# Side-chain swaps in a minibinder against a YtkA-like domain

The target was a YtkA-like domain-containing protein from Planococcaceae.

Target sequence: MKKFAWLGIPLLLLAACGSEEAESSGTGPQVEEVKVAFNTETQAEPAEEVVLSVTITQGDEAVEDADEVVYEVWQSGDRNNSEMIPAEHTENGVYEAQINFEEEGLYYMQAHTTARSLHVMPKQELTVGDPDPASIISDDSDDAQGMDKMEDHSEH

Starting minibinder: SPEQELYRYLKANYDYYKKNKPSKKEQEAVLNFLEELRRRGIYSDPIIYMQYKFKKLFEEQNAQ

A model of the two together, with the target as the first chain:
């Protein structure tokens, strides 16, 4: 078992990691963060088309040249069957795609965004129809940055 | 952030293999590595996205 640790690293890193970065550190100001905000509503009905939509900005500028925006959509607890839906820029930094939901449930959407050399992946819930709250399966992968699940201790 | 660093690492390797078509064994090794990282459940979001990207890339390359 321990002999699997050695190989399977075909990943050739960093050959392009150049010294050019050391020469470009001028007196530039701090780069503003890229913000990705959902325009998509948080509720929908089965079989209705939903427009997946985000607005991407950097400071006051609309980011109309994102390298890629791909929506990942999955039902809570079932992320292994997520759907990847590439978006297109429409206008003013808005990136859209369309999807239909056949089944009621709690869903997540995540906008995998590459822009201005930054990687921003906001998540938003979407409730389709009126699912039974007891049937909703928690999605622990959403807590990668936070400790919310660990802080939800019963403290009696 | 460590999550951003992981994404940049995976993206750099994706860009390399886009220009330097990997062998079938290298493709399998990459996908197996990503699946192992995903099973550990740490930083799953960039890993799941990069699985999609690598699978799509290799499918396109193998269709040629």
């Amino acid at each position: 078992m321990k002999k699997f640790a050695w190989l399977g690293i075909p990943l050739l890193l960093l050959a392009a990691c150049g010294s050019e970065e050391a020469e470009s550190s001028g007196t530039g100001p701090q780069v503003e963060e890229v913000k990705v905000a959902f325009n998509t509503e948080t509720q929908a009905e089965p079989a209705e088309e939903v427009v997946l939509s985000v607005t991407i900005t950097q400071g006051d500028e609309a980011v109309e040249d994102a390298d890629e925006v791909v929506y990942e959509v999955w039902q809570s607890g079932d992320r292994n069957n997520s759907e990847m839906i590439p978006a297109e820029h429409t206008e003013n930094g808005v990136y859209e795609a369309q999807i239909n939901f056949e089944e009621e449930g709690l869903y997540y959407m995540q906008a995998h965004t590459t822009a201005r050399s930054l990687h921003v992946m906001p998540k938003q819930e979407l409730t389709v129809g009126d699912p039974d709250p007891a049937s909703i399966i928690s999605d622990d992968s959403d807590d990668a940055q936070g400790m919310d699940k660990m802080e939800d201790h019963s403290e009696h | 952030s460590p999550e951003q660093e992981l994404y940049r690492y995976l993206k750099a390797n994706y860009d390399y293999y886009k220009k330097n078509k990997p062998s079938k064994k290298e493709q399998e090794a990459v996908l197996n590595f990503l699946e192992e990282l995903r099973r550990r459940g740490i930083y799953s979001d960039p890993i799941i996205y990069m699985q999609y990207k690598f699978k799509k890339l290799f499918e396109e390359q193998n269709a040629q």

All structures and outcomes here were computed, and none was confirmed by experiment.

## p.Ser44Tyr and p.Ile48Ser

In helix 3 of the starting binder, the initial parent sequence, Ser44 had no steady target contact and Ile48 rested against target Arg79. With both swaps, the binder was predicted to hold the target far less firmly. No reliable complex emerged. Lost packing at position 48 or added bulk at 44 could have been responsible.

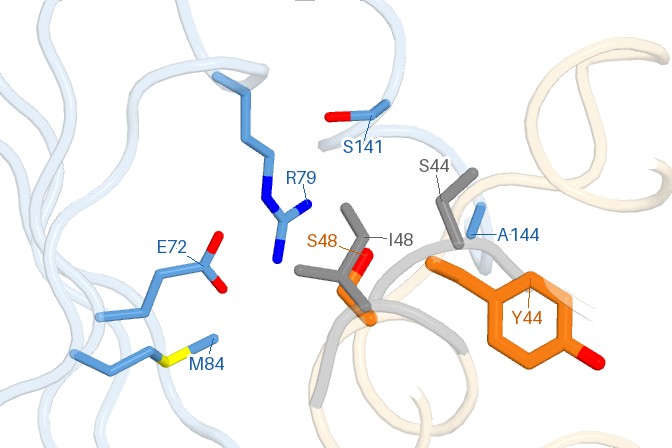
The p.Ser44Tyr and p.Ile48Ser swaps on the parent pose, with old side chains gray, new ones orange, and target residues including Glu72, Arg79 and Met84 blue. Each close-up shows one of several predicted models, with close polar atoms joined by dashes; the text counts only contacts that most of the models share.

## p.Arg38Tyr

Arg38, in binder helix 2, hydrogen-bonded to Asn80 in a target loop. In predicted binding, the variant was severely impaired. It could not be placed with confidence, perhaps because a rigid ring could not reproduce the reach of arginine's flexible hydrogen-bond donor.

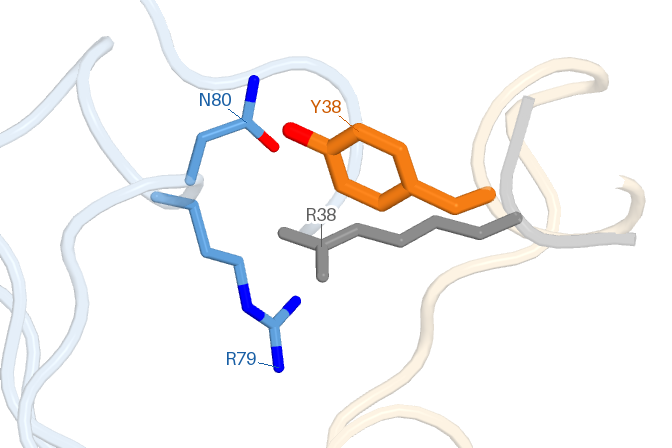
The p.Arg38Tyr swap on the parent pose, beside target Arg79 and Asn80.

## p.Tyr7Gly

Tyr7, in binder helix 1, hydrogen-bonded to target Thr114 and lay against target His119. The swap seemed to hurt modelled binding, and the binder's position became uncertain. Glycine removed the ring and may also have loosened the helix.

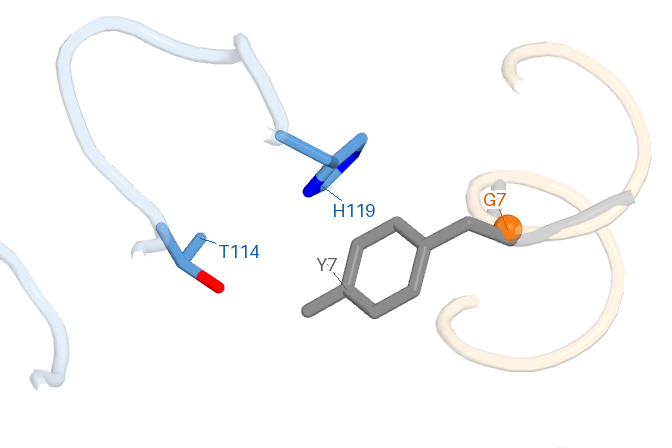
The p.Tyr7Gly swap on the parent pose, with target Thr114 and His119.

## p.Gln4His

Gln4, in binder helix 1, hydrogen-bonded to the backbone of target His119. In the prediction, this variant looked like a much worse binder than the parent sequence. It found no dependable pose. The imidazole probably could not meet the strand's backbone at the distance and angle available to glutamine's amide.

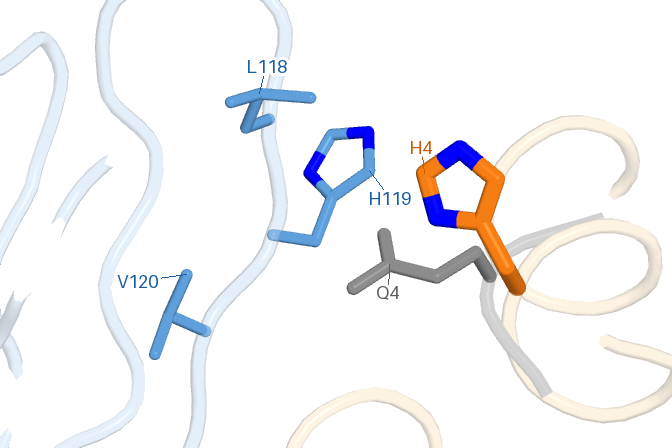
The p.Gln4His swap on the parent pose, near target Leu118, His119 and Val120.

## p.Tyr7Leu and p.Ile48Gln

Binder Tyr7 engaged target Thr114 and His119, while binder Ile48 leaned on target Arg79. Checked in silico, the pair looked like a downgrade. No trustworthy arrangement was obtained. Either the missing aromatic ring or the more polar residue at position 48 might explain the loss.

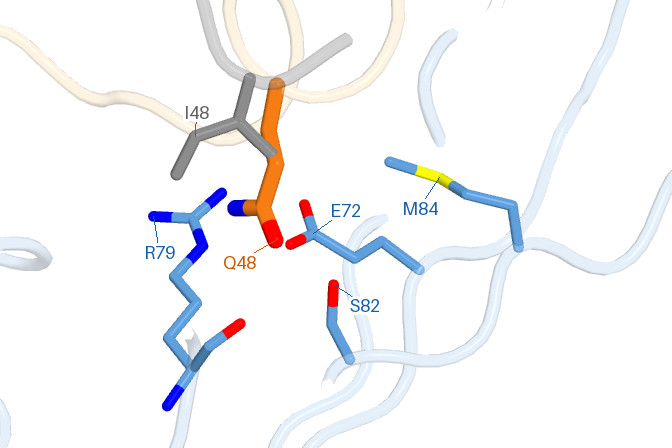
The p.Ile48Gln swap on the parent pose, among target Glu72, Arg79, Ser82 and Met84.

## p.Tyr49Ser

Tyr49, in binder helix 3, hydrogen-bonded to target Glu68 and covered target Val70 and His112. With serine there, the binder was expected to grip the target much less firmly. The complex was poorly defined. Serine kept a hydroxyl but was presumably too short to span these strand residues.

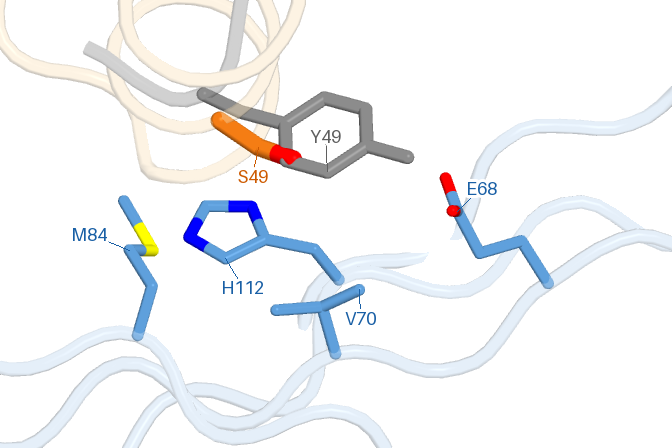
The p.Tyr49Ser swap on the parent pose, with target Glu68, Val70, Met84 and His112.

## p.Phe33Ser and p.Tyr43Val

Phe33, in binder helix 2, touched target Leu11, whereas Tyr43, in a binder loop, had no consistent target partner. Computed binding was impaired, and no convincing pose resulted. Removing two aromatic rings may have cost hydrophobic contact or disturbed the binder's fold, but the swaps were not separated.

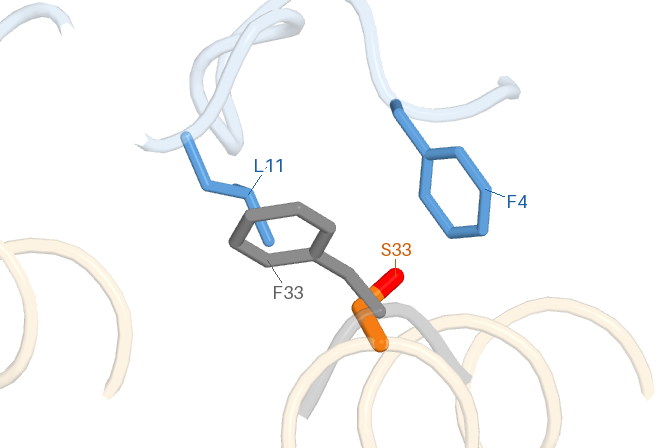
The p.Phe33Ser swap, with target Phe4 and Leu11.

## p.Tyr7Phe

This swap removed only the hydroxyl of binder Tyr7, which bonded to target Thr114 while the ring met His119. It seemed to help predicted binding, and the variant became the parent sequence. The pose shifted, and Phe7 nestled against both target residues. The site apparently valued a nonpolar ring above that hydrogen bond, perhaps because partly burying a hydroxyl costs it favorable contact with water.

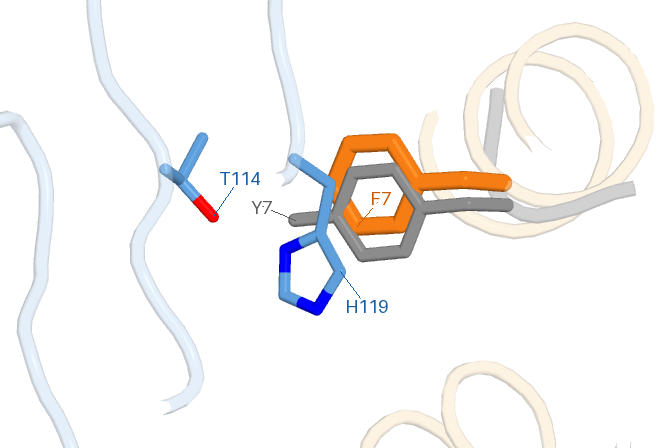
The p.Tyr7Phe swap, beside target Thr114 and His119.

## p.Lys53Ile

Lys53, in binder helix 3, lay along target Glu68 and formed a salt bridge with it. As modelled, the variant looked like a far worse binder than the parent sequence. Ile53 only grazed Glu68, the pose moved, and binder Asp45 lost its salt bridge to target Lys123. The lysine's charge probably helped keep the whole helix aligned.

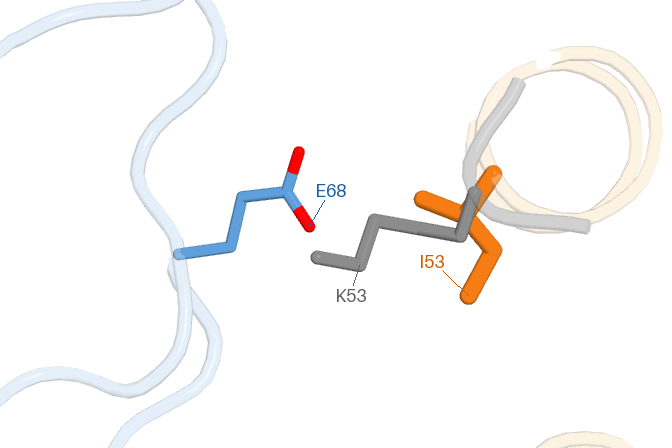
The p.Lys53Ile swap, with target Glu68.

## p.Ser44Val

Binder Ser44, in helix 3, made no lasting contact with the target. Checked computationally, valine looked like a major downgrade for this parent sequence. The binder could not be reliably positioned, and the contacts did not explain why.

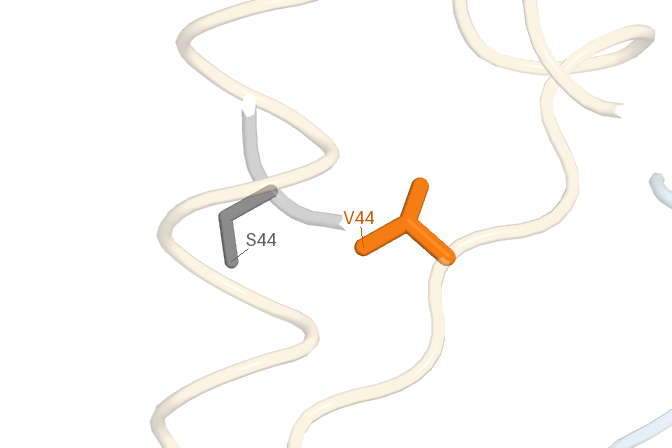
The p.Ser44Val swap on the parent pose, with no target residue close enough to draw.

## p.Lys53Gln

A neutral amide replaced binder Lys53, the salt-bridge partner of target Glu68. With this swap, the binder was predicted to hold the target less firmly. Gln53 hydrogen-bonded to Glu68 in an altered pose, but the bridge from binder Asp45 to target Lys123 again disappeared. The milder loss than with isoleucine suggested that a hydrogen bond partly replaced the charge pair.

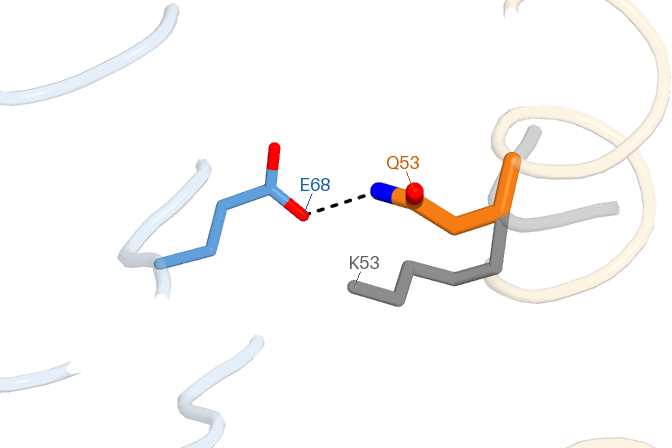
The p.Lys53Gln swap, with target Glu68.

## p.Arg8Lys

In the parent sequence, Arg8 of binder helix 1 only brushed target Ser117 and Leu118. Lysine seemed to hurt computed binding. The binder shifted, and Lys8 kept just a faint contact with Ser117. Charge alone appeared insufficient. Arginine's broader hydrogen-bonding group, which suits backbone partners, may have mattered, since Arg8 had bonded to the Ser117 backbone in the starting design.

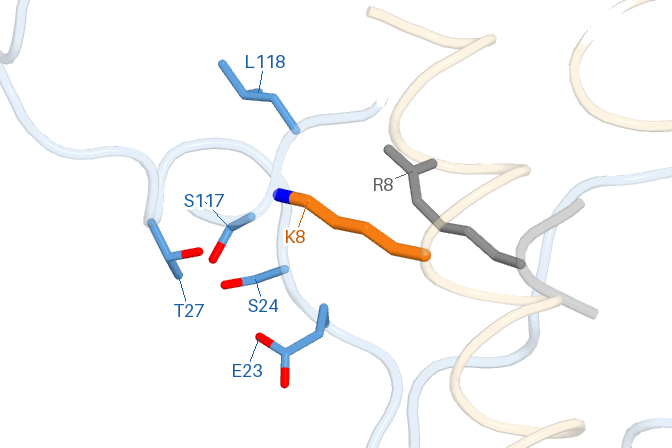
The p.Arg8Lys swap, with target residues including Ser117 and Leu118.

## p.Arg8Val

Binder Arg8, in light contact with target Ser117 and Leu118, was exchanged for valine. The variant looked, by prediction, like a much poorer binder than the parent sequence. No credible complex formed. Valine lacks both reach and charge and is poorly suited to helices, which could explain why it fared worse than lysine.

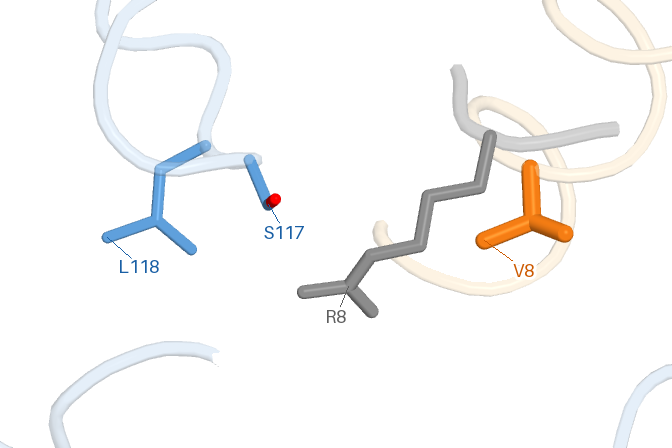
The p.Arg8Val swap on the parent pose, near target Ser117 and Leu118.

## p.Glu26Ile and p.Pro46Leu

Glu26, in binder helix 2, had no stable target contact, and Pro46, in helix 3, sat against target Met121. Checked in silico, the pair looked like an upgrade, and both swaps were carried forward. In the shifted pose, Leu46 packed against target His119, while Ile26 still lacked a steady partner. Leucine's larger nonpolar surface offered a plausible explanation, although neither swap was tested alone.

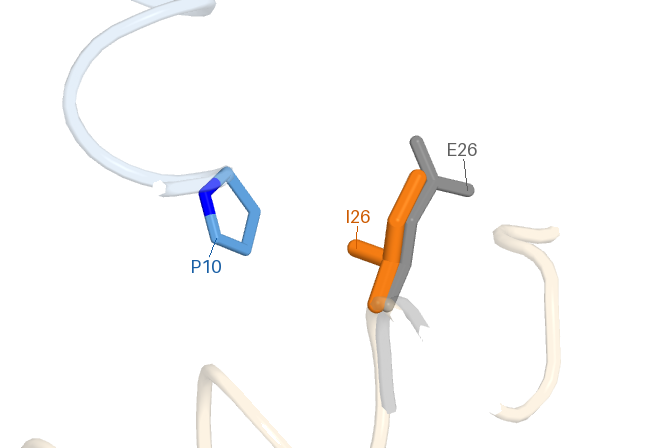
The p.Glu26Ile swap near target Pro10, with the old binder laid onto the new pose.

## p.Asp45Pro

Asp45, in binder helix 3, formed salt bridges with target Arg79 and Lys123, hydrogen-bonded to target Gln110, and pressed against Gln110 and Met121. With proline, the modelled binder held the target far less firmly. Pro45 kept the packing but none of the polar bonds, and binder Tyr49 settled against target Glu68 as the pose changed. Losing the carboxylate between two basic residues was the likely cause.

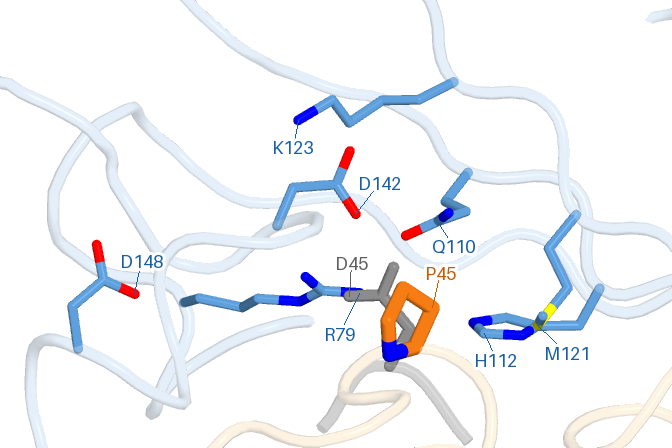
The p.Asp45Pro swap, among target residues including Arg79, Gln110, Met121 and Lys123.

## p.Phe7Tyr and p.Asn13Met

In binder helix 1, Phe7 now contacted target Thr114, Leu118 and His119, and Asn13 touched target Leu11. In terms of predicted binding, the variant was impaired. The pose shifted, Tyr7 kept Leu118 and His119 but lost Thr114, and Met13 found no steady partner. Binder Tyr49 gained a hydrogen bond to Thr114. The result fitted a preference for phenylalanine, though Met13 may have contributed.

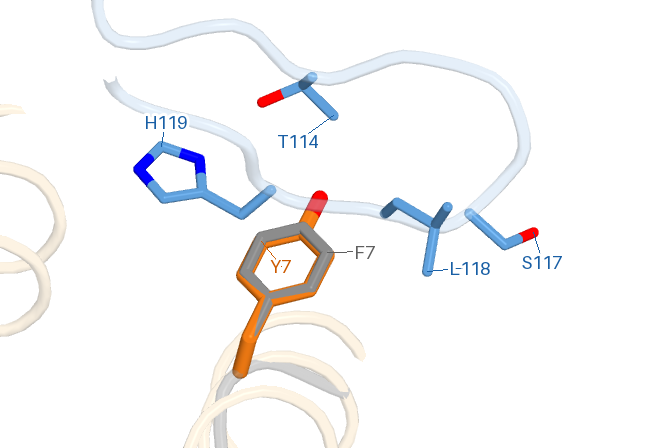
The p.Phe7Tyr swap by target Thr114, Ser117, Leu118 and His119, with the old binder laid onto the new pose.

## p.Ser44Val alongside Ile26 and Leu46

Binder Ser44, still without a steady target contact, was swapped in a parent sequence that now carried Ile26 and Leu46. The variant looked like a better binder in the prediction and became the new parent sequence. Val44 lightly touched target Arg79, the pose adjusted, and binder Tyr49 gained a hydrogen bond to target Thr114. So faint a touch hardly explained the reversal of the earlier result. The intervening swaps, perhaps the removal of nearby Pro46, may have let helix 3 accommodate valine.

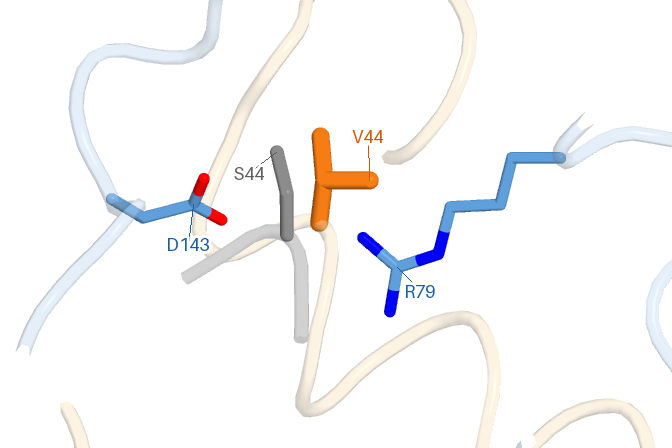
The p.Ser44Val swap, with target Arg79 and Asp143.

## p.Phe7His

Binder Phe7 lay against target Thr114, Leu118 and His119. Histidine seemed to hurt computed binding badly. His7 retained Thr114 and His119 but lost Leu118. In the changed pose, binder Tyr49 lost its bond to Thr114 and met target Val70, while binder Tyr9 and Asn13 reached target Leu12. A smaller, more polar ring probably suited this patch poorly.

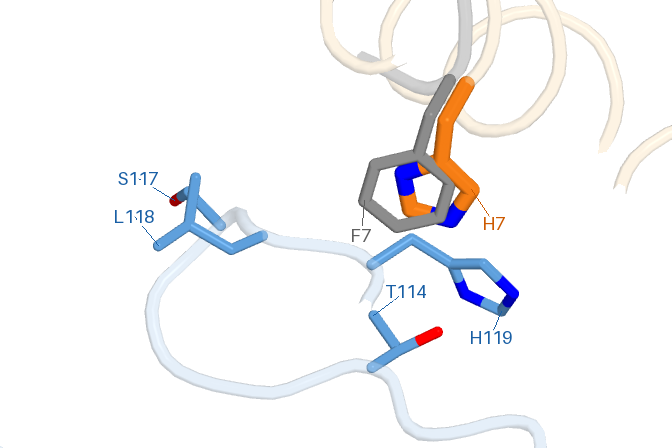
The p.Phe7His swap, with target Thr114, Ser117, Leu118 and His119.

## p.Gln4Trp and p.Tyr49Gln

Binder Gln4 touched target Leu118 and bonded to the His119 backbone. Binder Tyr49 hydrogen-bonded to target Glu68 and Thr114 and packed against Glu68, His112 and His119. Assessed by computation, the pair looked like a steep downgrade. No well-defined pose remained. Both swaps may have done harm, as earlier single swaps at each position had.

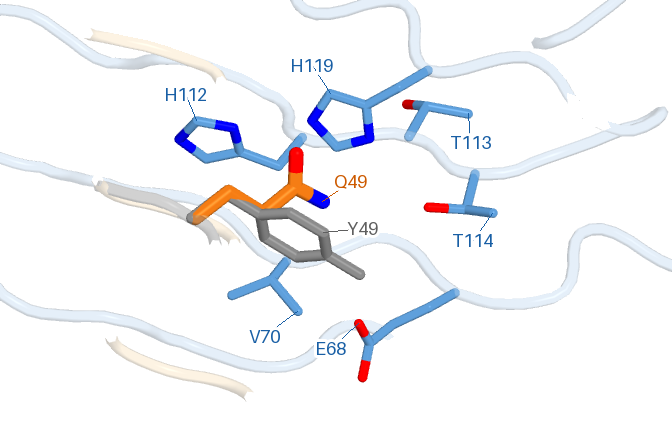
The p.Tyr49Gln swap on the parent pose, with target residues including Glu68, His112, Thr114 and His119.

## The design with p.Tyr7Phe, p.Glu26Ile, p.Ser44Val and p.Pro46Leu

The best design carried these four swaps. Its interface was modelled with confidence, and it was predicted to bind far better than the start.

Final sequence: SPEQELFRYLKANYDYYKKNKPSKKIQEAVLNFLEELRRRGIYVDLIIYMQYKFKKLFEEQNAQ

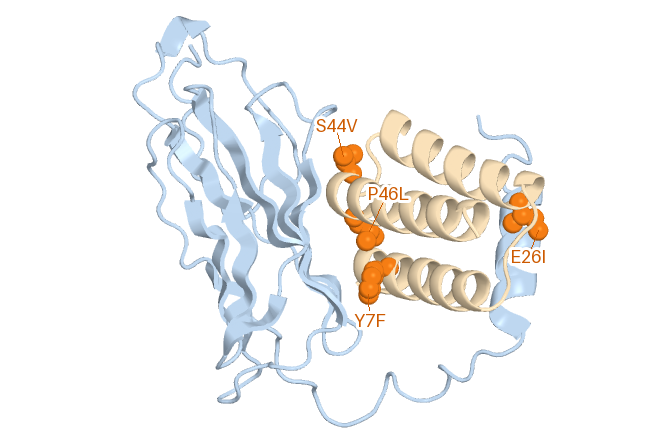
The final complex, with the target pale blue, the binder pale orange and the changed side chains as orange spheres.

## What the target wanted from a binder

On binder helix 3, the predictions favored complementary charges: a carboxylate at position 45 for target Arg79 and Lys123, and lysine at 53 for target Glu68. Between them, binder Tyr49 supplied both a ring and hydrogen bonds. Binder Leu46, Ile48 and Tyr52 added packing, the last against target Val70 and Met84, though their individual contributions were not isolated.

On helix 1, the predictions favored a nonpolar aromatic ring at position 7, flanked by Gln4 and Arg8, whose long polar side chains reached the target backbone at His119 and Ser117. From helix 2, they favored Arg38 for target Asn80, while binder Phe33 rested on target Ile9.

The changes to avoid were neutralizing the salt bridges, shrinking Tyr49, making position 7 small or polar, and replacing the long hydrogen-bonding side chains with rings or shorter groups. Valine at position 44 was favored only once Ile26 and Leu46 were present, so its predicted benefit depended on the surrounding sequence.